Designing an antibody against a Brevibacillus HPr protein

How do you bind a surface where exposed hydrophobic groups sit right beside charged ones? Covering the first is usually favorable, but the second give up their water at a cost. That was the problem posed by a mostly helical site on our target, an HPr family phosphocarrier protein from Brevibacillus. The binder was an antibody Fv. Every structure and outcome here was a computed prediction, untested by experiment.

The target sequence: MRMKKRLSITLRRALEPERMRNIVAKANQFDSYILIEHQNVQINAKSRLSTFGFFGAKQGETIVISAAGADAEEALEDLRSFLASE

The starting antibody: VH: QVQLVQSGAEVRKPGASVTVSCKTSGYTSTNFVIVWVRQAPGQGLEWMGVIDFALGATYFAQKFKGRVTLTRDTSTSTVFMELSSLRSDDTAIYYCARLQFGVRRGMLFFYIDFWGQGTLVTVSS VL: DIVMTQSPLSLPVTPGEAASISCRSSQSLLDANGLVMLDWYLQKPGQSPQLLIYLLSDRFTGVPHRFSGSGSGTEFTLKISRVEAEDVGVYYCMQTYLTLTFGQGTKVEIK

Predicted structure:
């Protein structure tokens, strides 16, 4: 498995802890390894401790979500849809 | 069955460090999360920090950042809490406890379902 | 940081009567999915704390039905419908909306 999918998303709303809780819950529905990147900082989107920290991505800023695994495309589309619905 | 067994009571002088261990037992996966909470005599509960056992990732309450270190030993399923530069107001019972996570309506939530027996740390000159 | 304020701090009760403990948060604990991120814990004398209620109103396994939780996004109540002698101890609310924070506790005693 060397196929990796990436998406850039411009945030309509900051990635506050509440949004991170939803992202972690959604990411854990998939088998793929999922990363969120902002300004060269990466976090594991499946890590439950990501909800304890401030991620720092604000309204209007761009994040990159990447996924690697058999369900990577499905995972990215689900996360894109969630983040766009704001 | 998950159990959290803590090391015994400790006495220290101001300026020293102390380490409290918290051993998990039973057939737990490495995918568990431990919080540390303390309680000074006659006082309430105070969160200190959290560790993800599988990943080794940690997060600390601002009050304790810089003085507390959380580590784990995967071979013995044990978490360690070290508190440095002890002061007399660090005298307290220190608890380790398990965060249990769930998902409801698409939202991650947690609660604390198992607590260790507590470890009294006394700091006196 | 979210500040959790409990009242009363001490609550003498008569066995068989109802008791009510209040907790207030400095900001809303209601999330966008309709969950209220608030737990209640009981610490009986000489024991470690134990979970009573999570997500505002859900009783943990084995918790008697005389315990019930309710509230809004910022104001929360734990009720004990008929207090028993084994219910003495210190009750703590705890928010889980952003990290975790305990209230200062409410000591329930038999008078």
């Amino acid at each position: 498995m060397r196929m990796k999918k990436r998406l850039s998303i411009t945030l309509r709303r900051a990635l506050e802890p509440e949004r991170m809780r939803n992202i972690v819950a959604k990411a854990n529905q998939f088998d793929s390894y999922i990363l969120i990147e902002h300004q060269n900082v990466q976090i594991n989107a499946k890590s439950r401790l990501s909800t304890f920290g401030f991620f720092g991505a604000k309204q209007g800023e761009t994040i990159v979500i990447s996924a690697a695994g058999a369900d990577a495309e499905e995972a990215l589309e689900d996360l894109r849809s969630f983040l766009a619905s704001e | 069955q998950v159990q959290l067994v803590q090391s015994g009571a400790e006495v220290r002088k101001p300026g020293a460090s102390v380490t409290v261990s918290c051993k998990t037992s039973g057939y737990t996966s490495t995918n568990f999360v431990i919080v540390w909470v303390r309680q000074a005599p006659g006082q309430g509960l105070e969160w200190m920090g959290v560790i993800d056992f599988a990943l080794g990732a940690t997060y600390f309450a601002q009050k304790f950042k810089g003085r507390v270190t959380l580590t784990r030993d995967t071979s013995t399923s044990t978490v360690f809490m070290e508190l440095s530069s002890l002061r007399s107001d660090d005298t307290a019972i220190y608890y380790c406890a398990r965060l249990q996570f769930g998902v409801r309506r698409g939202m991650l939530f947690f609660y604390i379902d198992f607590w260790g027996q507590g470890t009294l740390v006394t700091v006196s000159s | 940081d979210i500040v959790m304020t409990q009242s009363p701090l001490s609550l003498p009760v008569t066995p068989g009567e109802a008791a009510s403990i209040s907790c207030r948060s400095s900001q809303s604990l209601l999330d966008a999915n309709g969950l209220v991120m608030l737990d209640w814990y009981l610490q009986k004398p000489g024991q470690s704390p134990q979970l009573l209620i999570y997500l505002l109103s859900d009783r943990f396994t084995g918790v008697p039905h005389r315990f019930s939780g309710s509230g809004s996004g910022t104001e929360f109540t734990l009720k004990i419908s008929r207090v028993e002698a084994e219910d003495v101890g210190v009750y703590y609310c705890m928010q889980t909306y952003l990290t975790l924070t305990f209230g200062q506790g409410t000591k329930v005693e038999i008078k």

Numbering runs sequentially along each chain. I will call antibody residues heavy or light, so any other residue is the target's. At the start, heavy W47, V50, Y59, L99 and F110 and light T99 surrounded target F52. The CDR-H3 loop also lay across target R21 and R48, while the light chain met P17, E18, R21 and N22. Each trial began from the best design so far, the parent sequence.

Trial 1. In the heavy V103F + heavy F110I variant, predicted binding was weaker than in the parent sequence. Both CDR-H3 positions kept their partners, A25 and F52 respectively, but heavy L108 lost its packing against R21. The changed bulk may have displaced the loop, though neither replacement was tested alone.

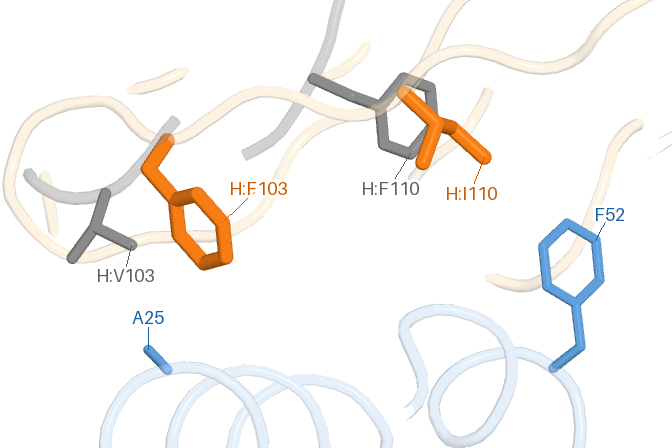
Heavy V103F + heavy F110I with target A25 and F52, showing old side chains in gray, new ones in orange and target residues in blue. The close-ups each come from a single predicted structure, whose polar contacts are dashed; the discussion ignores those that don't recur across predictions.

Trial 2. The modelled affinity of heavy F101E + light Y97E probably stayed level with the parent sequence. Heavy E101 traded packing on R48 for hydrogen bonds to S47 and the R48 backbone. Light E97, in CDR-L3, left E18 and R21 and formed a salt bridge with R48. The antibody shifted, gaining contacts with L35, I43 and L49 while losing some with A25, R48 and F52. Gains and losses apparently cancelled, and the pair was not kept.

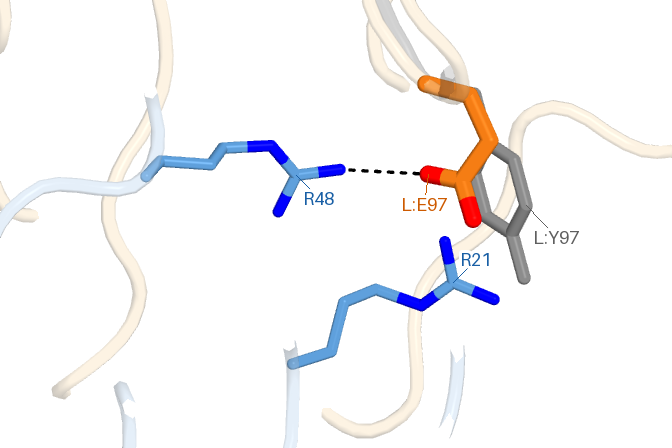
Light Y97E with target R21 and R48, the old binder laid onto the new pose.

Trial 3. Heavy F101L + light D31P yielded a binder expected to grip less firmly than the parent sequence. The leucine still lay against R48, and the proline, in CDR-L1, rested on E18, which the aspartate had only grazed. Contacts were even added elsewhere, so they did not explain the decline.

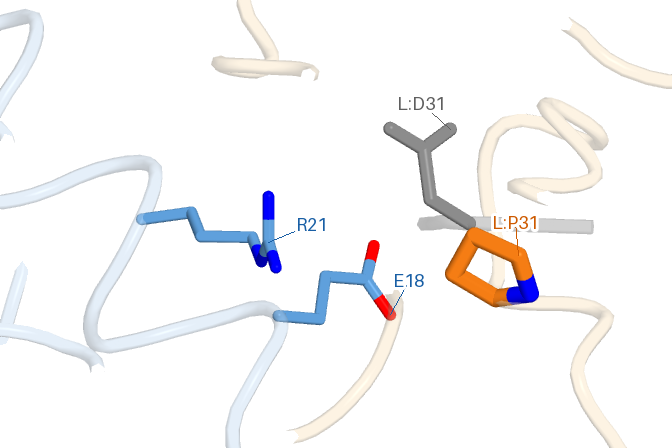
Light D31P with target E18 and R21.

Trial 4. Heavy F110D was predicted to leave binding about unchanged. The ring's contact with F52 disappeared, and the aspartate only brushed R48. Elsewhere, heavy N31 lost its hydrogen bond to R48, while new contacts formed with N44, S47 and L49. Either these compensated or the ring had contributed little. The parent sequence stood.

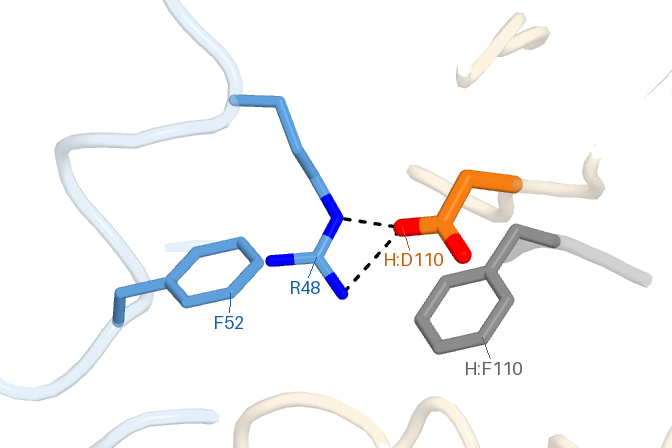
Heavy F110D with target R48 and F52.

Trial 5. For computed binding, heavy F32Y + light M37L was inconsequential. Either ring at heavy 32, in CDR-H1, scarcely reached R48. In CDR-L1, the shorter leucine gave up most of the methionine's contact with R21, which suggested that this contact was minor. Neither replacement was kept.

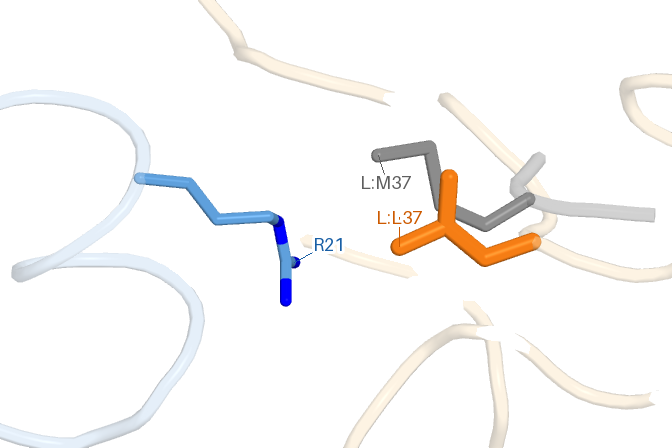
Light M37L with target R21.

Trial 6. In the heavy F32W variant, modelled binding was about as strong as in the parent sequence, which stayed in place. Even this larger ring remained at the fringe of R48, and heavy N31 lost its hydrogen bond to that arginine at no evident cost.

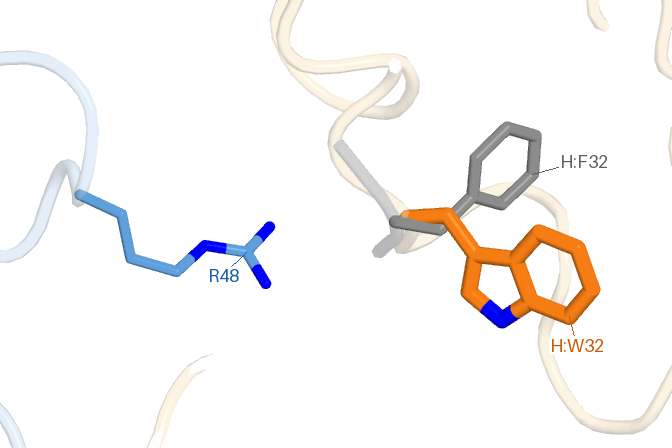
Heavy F32W with target R48.

Trial 7. The predicted affinity of light A32R + light L98V probably rose above that of the parent sequence. In CDR-L1, the arginine kept the alanine's backbone hydrogen bond to E18 and added packing and a salt bridge there, despite approaching the positive R13. In CDR-L3, valine touched P17 as leucine had. The fuller engagement of E18 seemed the likelier cause, but the replacements came together, and both were carried forward.

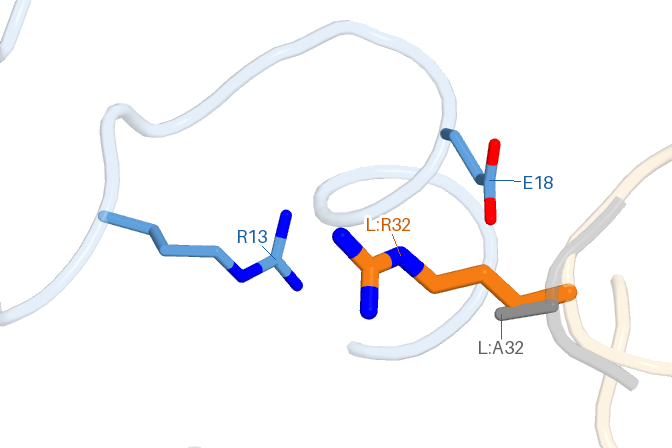
Light A32R with target R13 and E18.

Trial 8. Heavy F110Y + light L100I gave a binder predicted to hold the target less firmly than the new parent sequence. The tyrosine stayed on F52, and the CDR-L3 isoleucine pressed against that same ring, which leucine had hardly reached. Crowding around F52 was a possibility, but the contacts offered no clear reason.

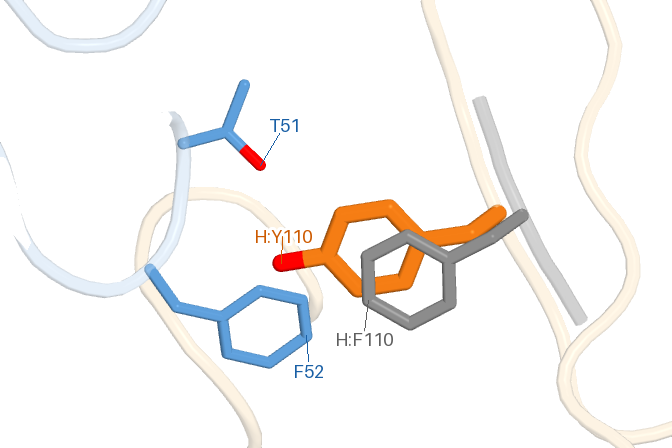
Heavy F110Y with target T51 and F52.

Trial 9. Heavy L108G + heavy F110L was predicted to weaken binding. Heavy L108 had spanned R21, V24 and R48, whereas glycine offered only a backbone hydrogen bond to R21. Heavy L110 still met F52, but heavy M107 came off R21 and heavy D52 lost a salt bridge to R48. Removing the side chain at heavy 108 plausibly left a gap and loosened the loop, although this pair could not isolate that effect.

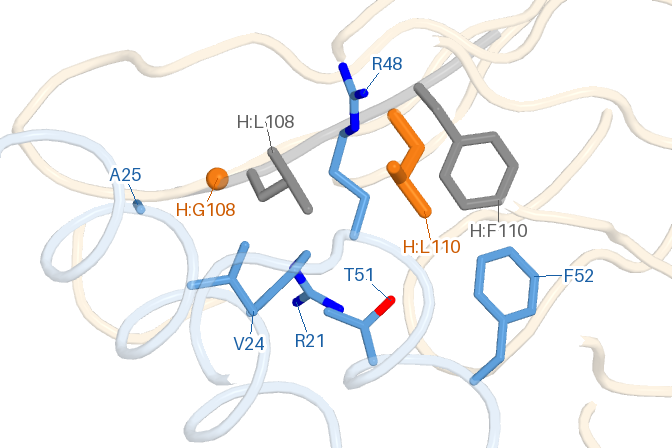
Heavy L108G + heavy F110L with target R21, V24, A25, R48, T51 and F52.

Trial 10. For predicted binding, light D31T was beneficial. Both side chains lay against E18, but threonine did so without putting a negative charge beside the glutamate, which probably relieved repulsion. The backbones of heavy L108 and light T96 gained hydrogen bonds to R21. Notice that light R32 lost its salt bridge to E18, yet the design improved. The threonine joined the parent sequence.

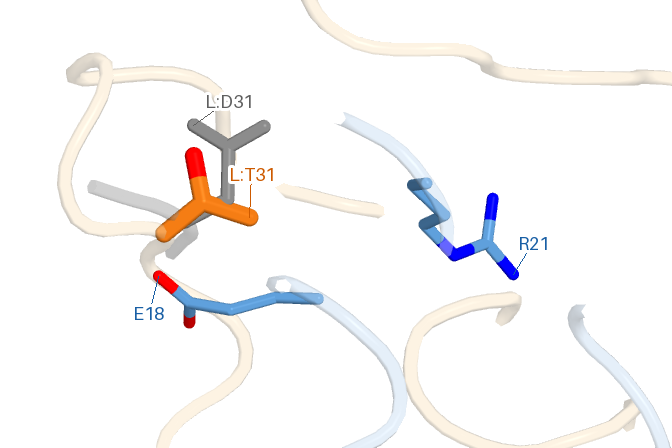
Light D31T with target E18 and R21.

Trial 11. In the heavy F101I + heavy M107F variant, computed binding was far weaker than in the parent sequence. The isoleucine still touched R48, while heavy F107 kept E18 but exchanged R21 for N22. Heavy L108 also came away from R48. CDR-H3 may have fitted less well over these arginines, and added packing on L49 and F52 did not make up the difference.

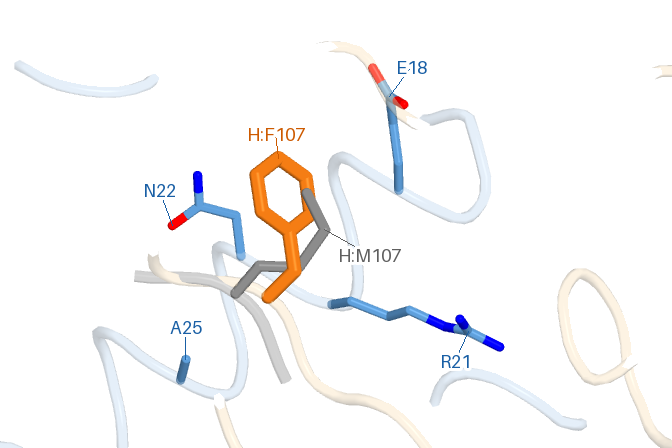
Heavy M107F with target E18, R21, N22 and A25.

Trial 12. The light V98I variant's modelled affinity probably stayed level with the parent sequence. Isoleucine sat on P17 just as valine had, so the proline's nonpolar ring seemed content with either aliphatic partner. Valine remained.

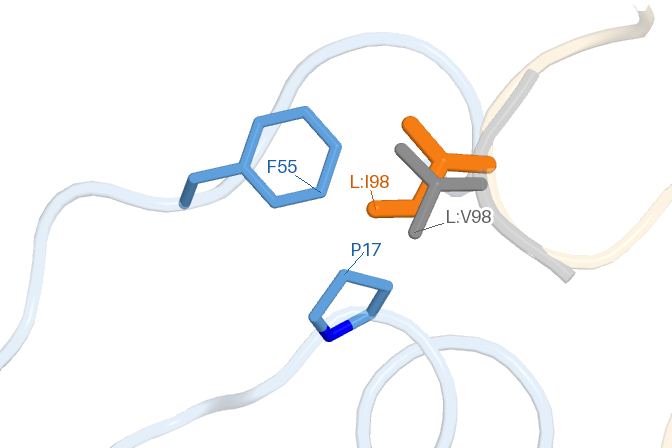
Light V98I with target P17 and F55.

Trial 13. Heavy I51W + light R32L yielded a binder expected to grip far less firmly than the parent sequence. The leucine preserved the packing and backbone hydrogen bond at E18 but lost the arginine's contact with R13. Heavy 51, in CDR-H2, went from grazing L49 to having no consistent partner. A nonpolar residue may have suited the charged patch poorly, or tryptophan may have strained the antibody itself. The trial could not separate these ideas.

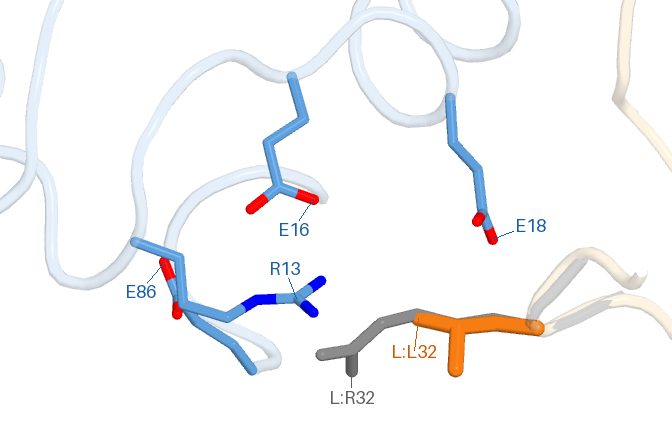
Light R32L with target R13, E16, E18 and E86.

Trial 14. Heavy N31D + heavy F110S was predicted to leave binding much as it was. In CDR-H1, a hydrogen bond to R48 became a salt bridge, while the small serine lost touch with F52. These effects could have offset each other, or both could have been small. The pair was not kept.

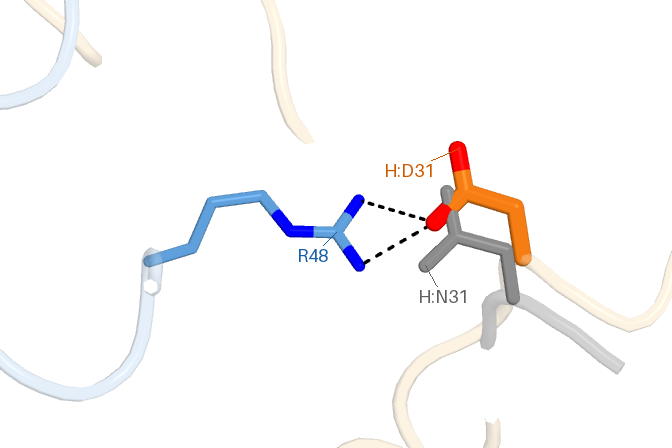
Heavy N31D with target R48.

Trial 15. For modelled binding, heavy F110T made little difference. Threonine gave up the packing on F52 and found no stable contact in its place. Together with the aspartate and serine results, this suggested that phenylalanine here was dispensable. The parent sequence was retained.

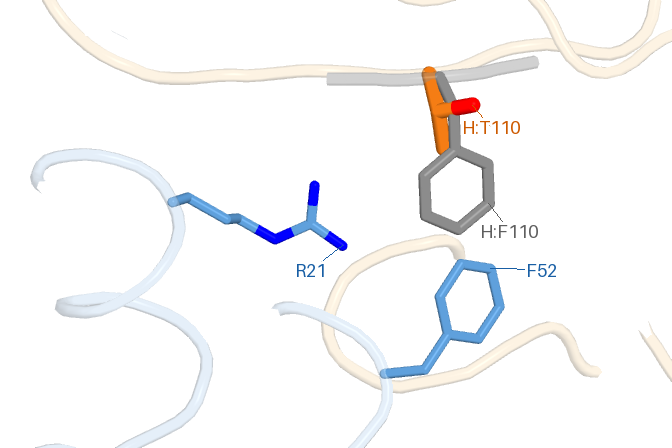
Heavy F110T with target R21 and F52.

Trial 16. In the heavy F32Y variant, predicted binding was about as strong as in the parent sequence. The added hydroxyl found no partner on the target, and the ring still only skirted R48, so the replacement was left behind.

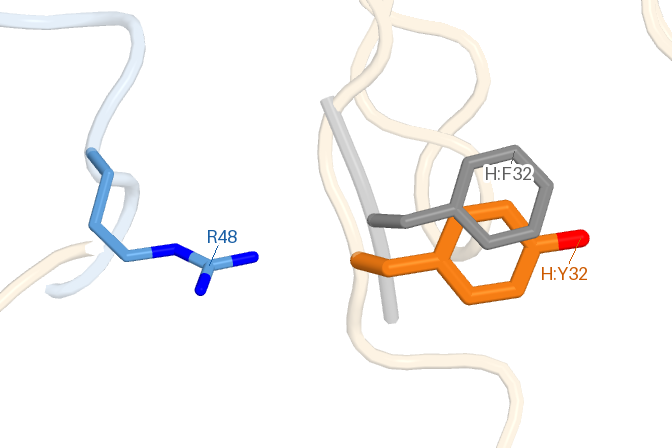
Heavy F32Y with target R48.

Trial 17. The computed affinity of heavy M107F + heavy F110Y probably rose above that of the parent sequence. Heavy F107 covered both E18 and R21, as methionine had. Heavy Y110 kept F52 and added packing and a hydrogen bond to R21, while light N33 regained a hydrogen bond to N22. Recall that each replacement had appeared in a losing pair, where neither made these contacts with R21. Their value seemed to depend on their neighbors, and both were carried forward.

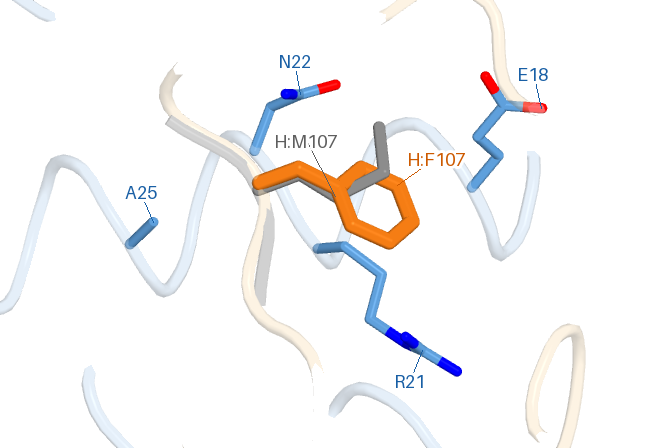
Heavy M107F with target E18, R21, N22 and A25.

Trial 18. For predicted binding, heavy Y110R was harmful. The arginine still lay on F52 and made a hydrogen bond to T51, but it replaced the tyrosine's hold on R21 with a nearby positive charge. Light T99 also slipped off F52. Repulsion and lost contacts probably outweighed the new bond, and tyrosine stayed.

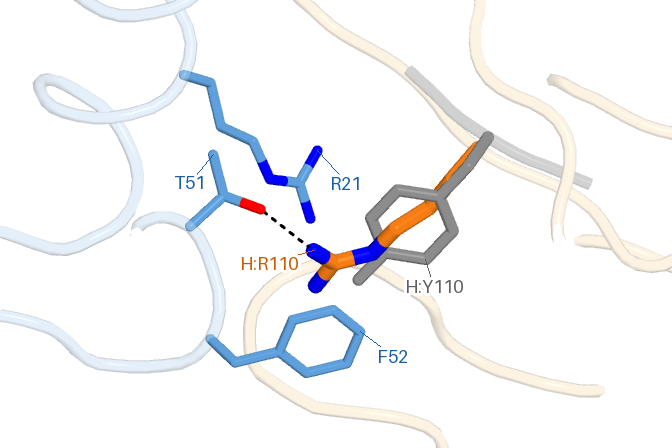
Heavy Y110R with target R21, T51 and F52.

The best design was therefore the one from trial 17, carrying heavy M107F + heavy F110Y + light D31T + light A32R + light L98V. It was predicted to bind far better than the starting antibody, and its interface was modelled with confidence.

Its sequence: VH: QVQLVQSGAEVRKPGASVTVSCKTSGYTSTNFVIVWVRQAPGQGLEWMGVIDFALGATYFAQKFKGRVTLTRDTSTSTVFMELSSLRSDDTAIYYCARLQFGVRRGFLFYYIDFWGQGTLVTVSS VL: DIVMTQSPLSLPVTPGEAASISCRSSQSLLTRNGLVMLDWYLQKPGQSPQLLIYLLSDRFTGVPHRFSGSGSGTEFTLKISRVEAEDVGVYYCMQTYVTLTFGQGTKVEIK

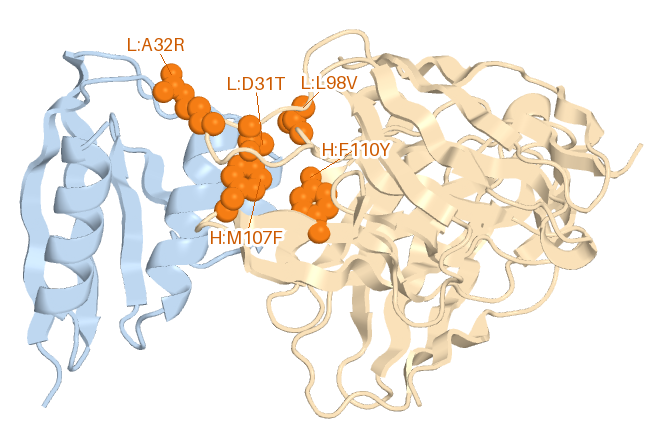
The whole final complex, with the target in pale blue, the binder in pale orange and side chains that differ from the start as orange spheres.

So what did this target want? The predictions favored a largely hydrophobic enclosure for F52, built from heavy W47, V50, Y59 and L99 and light T99, although those positions were never varied. Over R21, V24 and R48 they favored substantial CDR-H3 side chains: phenylalanine at heavy 101, leucine at heavy 108, and phenylalanine at heavy 107 together with tyrosine at heavy 110. R21 thus received both nonpolar cover and hydrogen bonds, the latter from the tyrosine and from the backbones of both chains. Near E18, the predictions favored neutral threonine at light 31 and, less certainly, arginine at light 32. Valine or isoleucine at light 98 served for P17.

The predictions argued against like charges at light 31 and heavy 110, beside E18 and R21 respectively, although light R32 was tolerated near R13. On the evidence of paired replacements only, they also discouraged glycine at heavy 108, aliphatic residues at heavy 101, and leucine at light 32 combined with tryptophan at heavy 51. Larger rings at heavy 32 bought nothing, and an added contact, even a salt bridge, was no guarantee of better predicted binding.